# Fitting a nanobody to a helix of the HicA toxin

The only histidine in this HicA toxin, from a Weeksellaceae toxin-antitoxin system, sits midway along a helix, among aliphatic, polar and charged side chains. That helix is the main surface our starting nanobody faces.

Target sequence: MMMKYNDLEISRLIDRLEKLGIVVTDIKSSGFGNMLNFEMTYQLPNNDTSLIINFRRFDIQDIYLHFKQIIKEKV

Starting nanobody: EVQVVESGGGLVQPGGSLRLSCAASGFTSTTSTNLIAWYRQAPGNQHERVAIINNGGDAIYPDSVKGRFTISRDNAKNTGYLQMNSLKSEDTAVYYCARIQFVEGGLNRKDYWGQGTQVTVSS

Modelled complex:
Amino acid sequence: MMMKYNDLEISRLIDRLEKLGIVVTDIKSSGFGNMLNFEMTYQLPNNDTSLIINFRRFDIQDIYLHFKQIIKEKV
Amino acid sequence: EVQVVESGGGLVQPGGSLRLSCAASGFTSTTSTNLIAWYRQAPGNQHERVAIINNGGDAIYPDSVKGRFTISRDNAKNTGYLQMNSLKSEDTAVYYCARIQFVEGGLNRKDYWGQGTQVTVSS
């Protein structure tokens, strides 16, 4: 089920990460505008250990690139 | 201690080419997992990112340079490159290399910047 969120960029990121096999279990936001931060809880493919990463809204593209390289290395 | 050093800037005519290099040192065993990005700043403007690449070779460019600039990296040498072709006067700027590291925990993003290298495109 696709997670629906108020920020379209975050919804797209979650969808792209899930297509890589990452399970996004929670995401919390705080702040406003340029100070908007996210705490994302996730699991790597075939691993039920919950991990947490914090990033800003303008980091979204870079976060995707980061996870894409991790999946190539780990799987 | 992490150091990031750009090189390869200079004066070039419109339509010409330059290749910038971004050498890094002082990273430990995680050096190959850094994202490498190039930014530029002309006088009076905000800085603009012109390329970013991950360890696996996935790259992103803004429309202003797409098709003209190519980012690459040599992970064995811990060096990134920016090939700039079909240069225009509007490409004149100081170009900065950044190394971007994501880590788990409190502060999850760390950026390491070089000193910049001047690129001037003029007849």

Structures and outcomes alike come from prediction, with nothing measured at the bench. Each variant is compared with the parent, the best design so far, which stays in place unless a variant improves on it. Residues are numbered sequentially along each chain, not by an antibody scheme.

## The middle of the helix

The first variant combines L35->F, E104->Y and N108->F. In CDR1, L35 rests on target D62 and L65, while the two CDR3 residues only graze the target's strands. The set is computed to be strongly unfavorable, with no reliable binding pose. Aromatic rings may be too bulky here, though no single swap can be blamed.

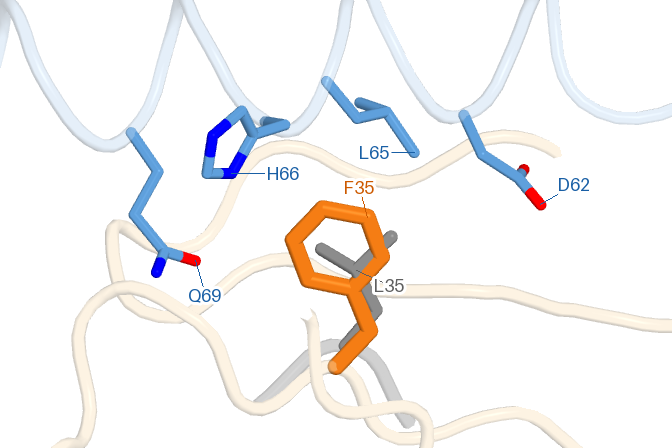
L35->F beside target D62 and L65, with the old side chain gray, the new one orange and target residues blue. The close-ups each come from a single predicted structure, whose polar contacts are dashed; a bond that most other predictions lack is treated as absent in the text.

L35->F appears again with T33->V and I60->M. Binder T33 has a backbone hydrogen bond with target Q69, and binder I60 lies against target Q61 and L65. This too is computed to be very unfavorable, and the nanobody cannot be placed confidently. The shared phenylalanine is a suspect, but it is never tested alone.

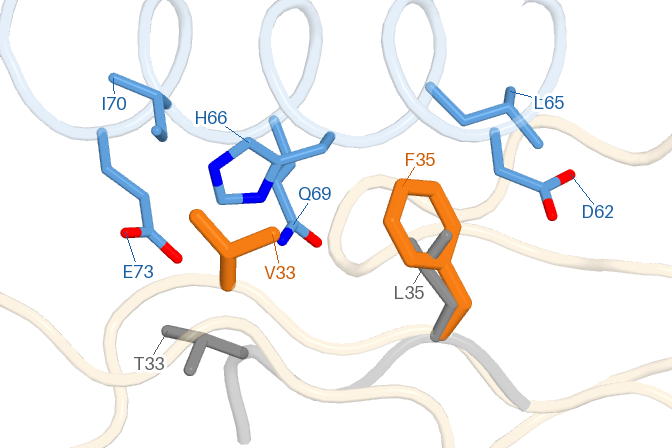
L35->F and T33->V overlaid on the parent's pose, near target D62, L65 and Q69.

Next come N55->Q, I60->P and F102->Y. In CDR2, N55 hydrogen-bonds to target Q69 and E73, and I60 covers target Q61 and L65. In CDR3, F102 lies across target D62, I63 and the histidine, H66. The result is computed to be favorable, making this the parent.

Binder Q55 keeps its packing on Q69, P60 on L65, and Y102 on I63 and H66. Elsewhere, binder T33 trades its bond to target Q69 for one to H66, and binder G56 picks up a backbone bond to Q69. The gain may come from this reseating of the loops as a whole.

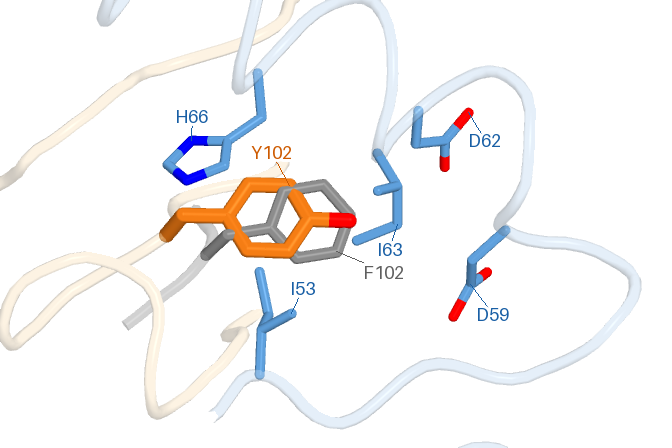
F102->Y beside target D62, I63 and H66.

## CDR3, between strand and helix

S32->T and G105->L change a serine that skims target H66, I70 and E73, and a glycine with a backbone hydrogen bond to target Y42. The pair is computed to be neutral and is not kept. Binder T32 packs against target H66 and I70, and L105 adds target L51 while keeping the Y42 bond. Extra contact evidently does not guarantee a gain.

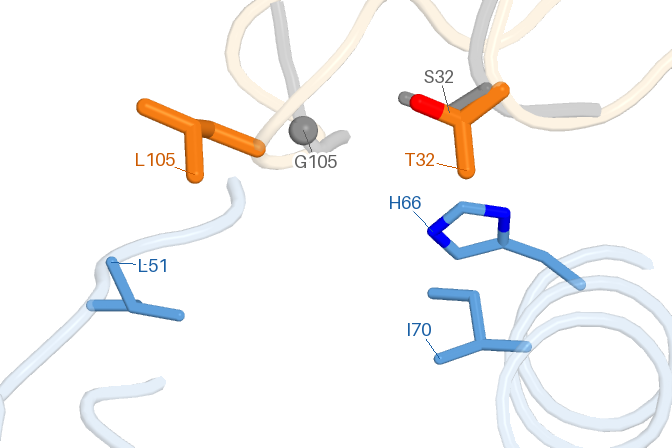
G105->L and S32->T with target L51, H66 and I70.

Another variant pairs G105->L, at that same Y42 contact, with Q101->L, whose glutamine has no lasting partner on the target. Computed to be favorable, it becomes the parent. This time binder L105 turns to the helix, making a backbone hydrogen bond to target H66 and packing on I70, a good nonpolar match. Binder L101 makes no steady contact, so any contribution is probably indirect, perhaps through loop shape.

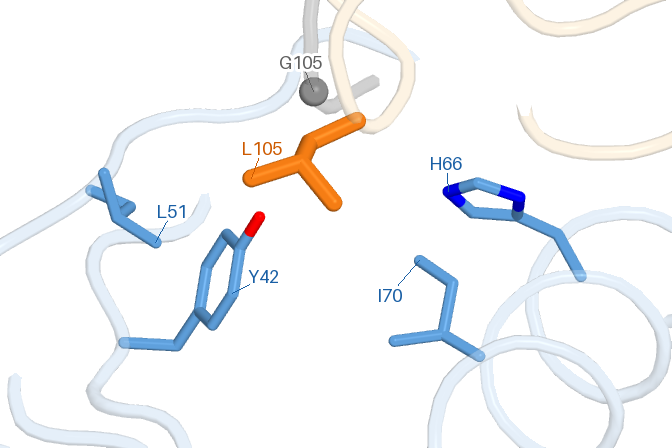
G105->L among target Y42, L51, H66 and I70.

## The charged ends of the site

N54->M, Q55->F and D58->Y all alter CDR2. Binder N54 hydrogen-bonds to the backbone of target L65, Q55 sits on target Q69, and D58 forms salt bridges with target K68 and K72. The combination is computed to be highly unfavorable and yields no trustworthy complex. Larger, greasier side chains probably cannot replace those polar links.

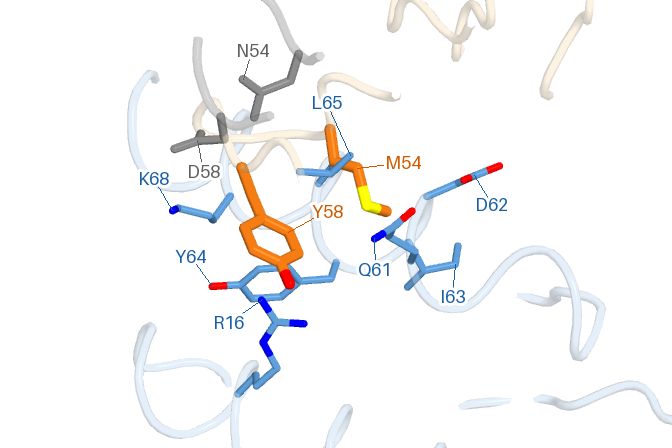
D58->Y and N54->M overlaid on the parent's pose, near target L65 and K68.

G56->E and R109->G act at opposite ends of the site. Binder G56 makes backbone bonds to target Q69 and K72, while R109 pairs with target D59 and D62, close to the like-charged target R56. The computed effect is sharply unfavorable, leaving the pose uncertain. The salt bridges may be missed, or the CDR2 turn may need glycine's flexibility.

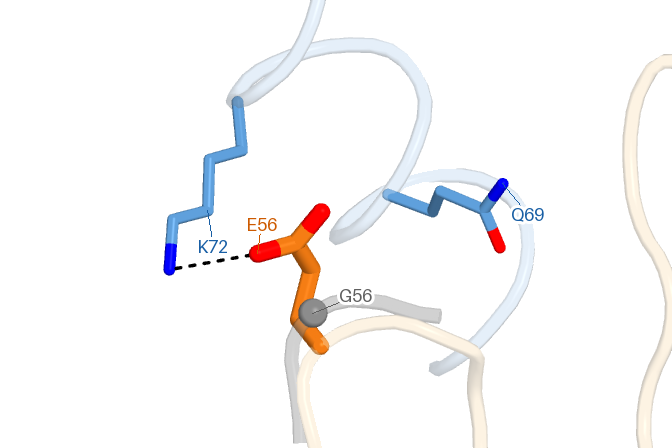
G56->E beside target Q69 and K72.

R109->F replaces the same salt-bridging arginine, alongside T33->N and P60->S. The threonine hydrogen-bonds to target H66, and the proline touches target Q61 and L65. Together they are computed to be very unfavorable, with no dependable pose. Phenylalanine cannot balance the target's aspartates, although the other swaps may also cost something.

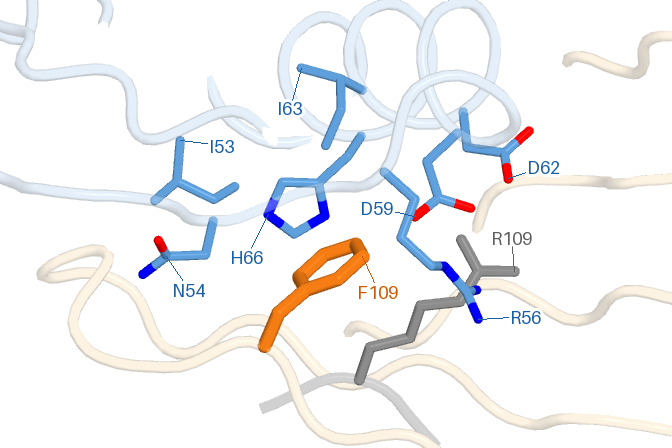
R109->F near target R56, D59 and D62.

## CDR2 and CDR3 along the helix face

N54->S, Y102->F and G106->E involve the asparagine bonded to target L65, the ring on target D62, I63 and H66, and a glycine brushing target I53 and H66. This variant is computed to be strongly unfavorable, and no clear docking emerges. Serine may be too short for the bond, or glutamate may crowd CDR3.

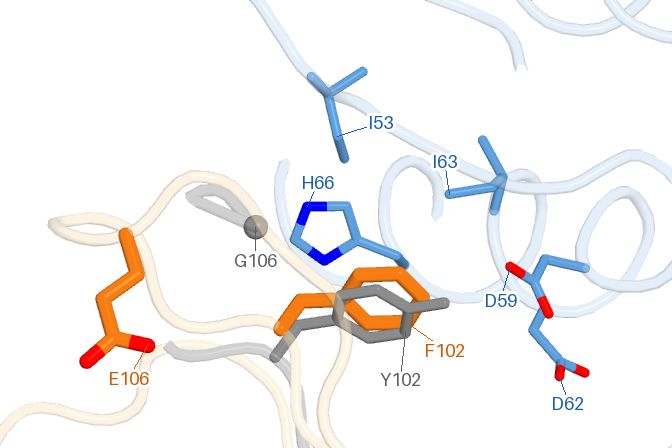
Y102->F and G106->E near target I53, D62, I63 and H66.

P60->I, Y102->F and L105->G restore starting residues. In the parent, the proline meets target Q61 and L65, the tyrosine target D62, I63 and H66, and the leucine target H66 and I70. The reversal is computed to be unfavorable. Binder I60 and F102 retain the packing, and F102 even adds target I53, but G105 leaves the helix and merely grazes target Y42. That loss is the likeliest cause.

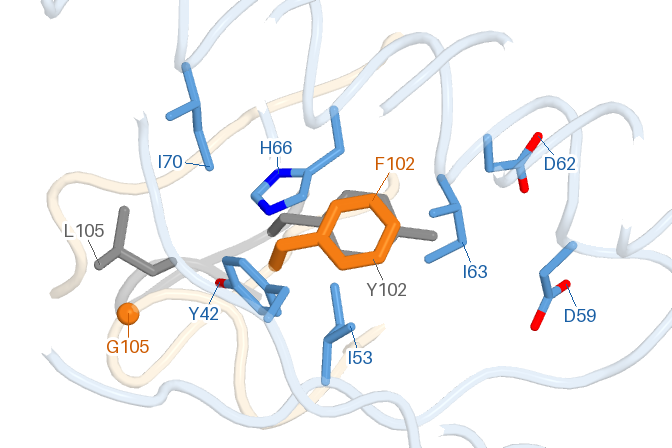
Y102->F and L105->G with target Y42, I63, H66 and I70.

With L35->N, Q55->S and I100->H, the old residues are the leucine on target D62 and L65, the glutamine on target Q69, and an isoleucine just reaching D62. The outcome is computed to be highly unfavorable, without a credible pose. Replacing aliphatic side chains with polar ones may undermine the packing.

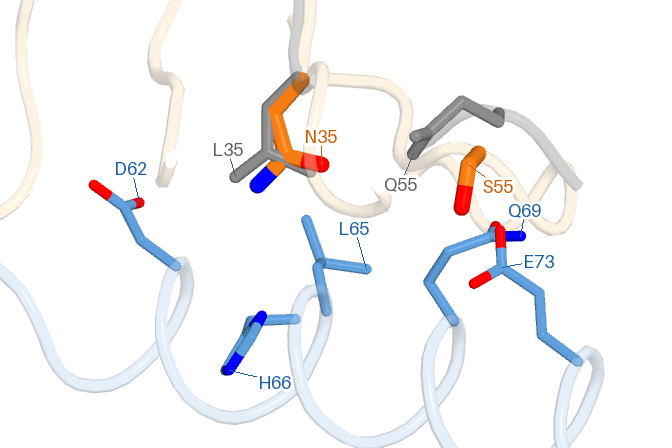
L35->N and Q55->S overlaid on the parent's pose, near target D62, L65 and Q69.

G56->E returns with P60->G and L107->V. The glycine bonds to target Q69 and K72, the proline rests on target Q61 and L65, and the leucine skims target I52. These swaps are computed to be very unfavorable, and the complex is unresolved. Both variants with glutamate at 56 fare badly, suggesting, without proving, that this turn prefers glycine.

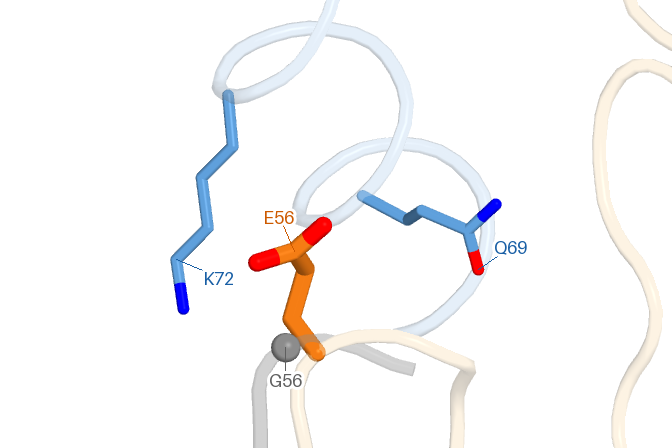
G56->E with target Q69 and K72.

Q55->N, P60->Y and G106->A change, in turn, the contact with target Q69, the packing on Q61 and L65, and a light touch on I53 and H66. The computed result is unfavorable. Binder N55 and Y60 keep the same partners, but the unchanged L105 loses target H66 and I70. Once more, a setback accompanies the loss of that CDR3 contact.

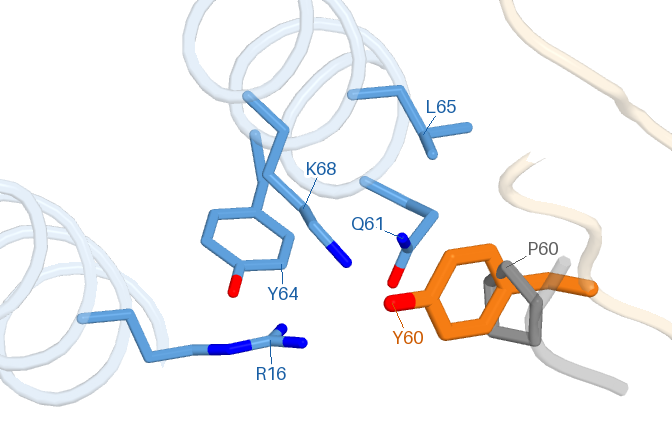
P60->Y near target Q61, Y64 and L65.

N54->S, Q55->S and G106->E replace the amides facing target L65 and Q69, plus the glycine near target I53 and H66. The trio is computed to be sharply unfavorable, with no convincing pose. N54->S and G106->E only ever appear together, so lost reach and added charge cannot be told apart.

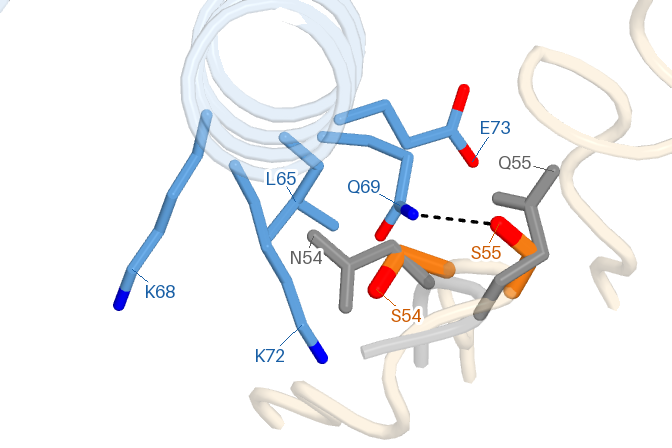
N54->S and Q55->S near target L65, Q69 and E73.

## The flanks of the interface

In I52->L, G57->Y and L107->V, the binder's I52 starts out on target L65, G57 has no regular contact, and L107 brushes the target's own I52. The variant is computed to be strongly unfavorable and has no reliable placement. Contacts offer little explanation, though tyrosine might distort the glycine-rich CDR2 turn.

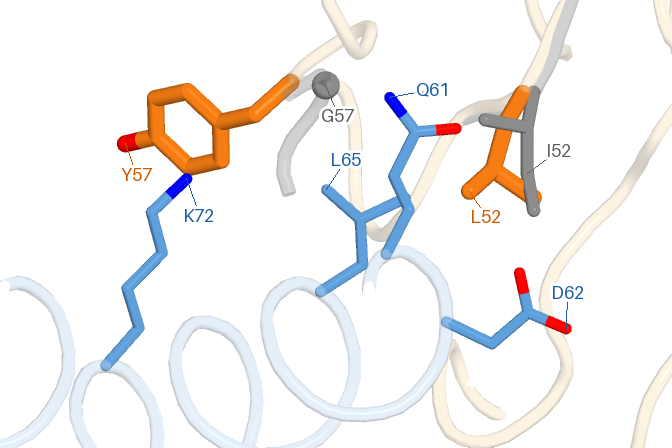
Binder I52->L and G57->Y overlaid on the parent's pose, near target L65 and K72.

S32->T, E104->D and L107->I affect a serine grazing target H66, Q69 and E73, a glutamate without a steady partner, and the leucine near target I52. They are computed to be favorable and are kept. Binder T32 packs on target H66 and I70, while D104 and I107 make no lasting contact. Threonine's extra methyl plausibly helps, but the same packing appears in the earlier neutral variant, so the CDR3 context may matter too.

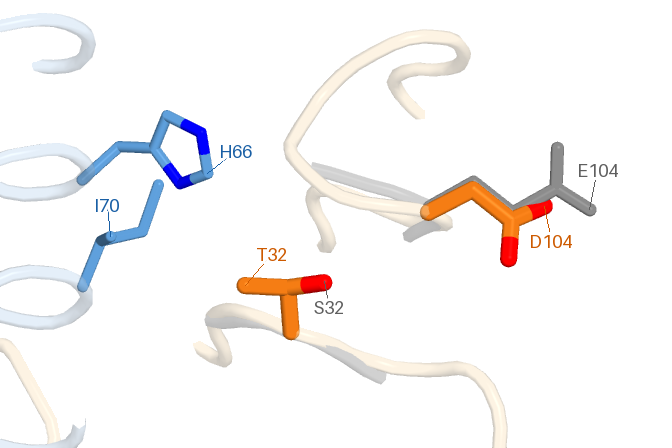
S32->T and E104->D with target H66 and I70.

## The whole interface

This last variant is the best overall, carrying S32->T, N55->Q, I60->P, Q101->L, F102->Y, E104->D, G105->L and L107->I. It is computed to be far more favorable than the start, although confidence in its interface is only moderate.

Final nanobody: EVQVVESGGGLVQPGGSLRLSCAASGFTSTTTTNLIAWYRQAPGNQHERVAIINQGGDAPYPDSVKGRFTISRDNAKNTGYLQMNSLKSEDTAVYYCARILYVDLGINRKDYWGQGTQVTVSS

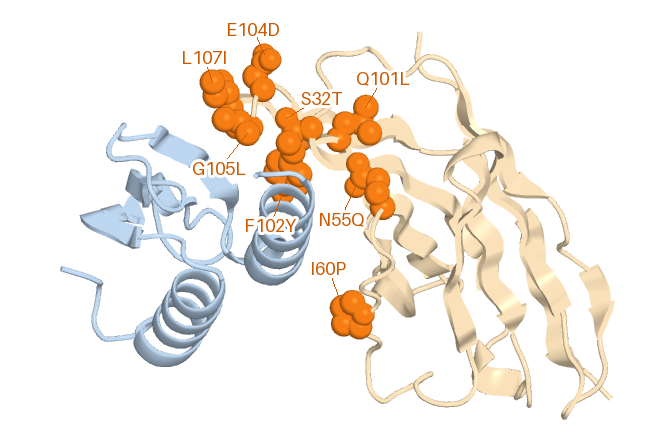
The final complex, with the target pale blue, the binder pale orange and side chains that differ from the start as orange spheres.

The predictions favor a binder that surrounds target H66 and its nonpolar neighbors I63 and I70. That means small threonines at binder positions 32 and 33, an aromatic ring at 102, and a leucine at 105 that reaches the helix. Binder L35, I52 and P60 supply compact nonpolar packing along target Q61, D62 and L65.

The favored designs also match charge at both ends, with binder R49 and R109 facing the acidic patch of target D59 and D62, and binder D58 facing target K68 and K72. Amides at binder 54 and 55 and glycine at 56 support the hydrogen bonds in CDR2.

Because swaps always come in groups, the warnings are tentative. The predictions disfavor removing the charges at binder 58 and 109, putting glutamate in place of glycine at 56 or 106, making 35 aromatic or polar, and loading CDR2 with bulky rings.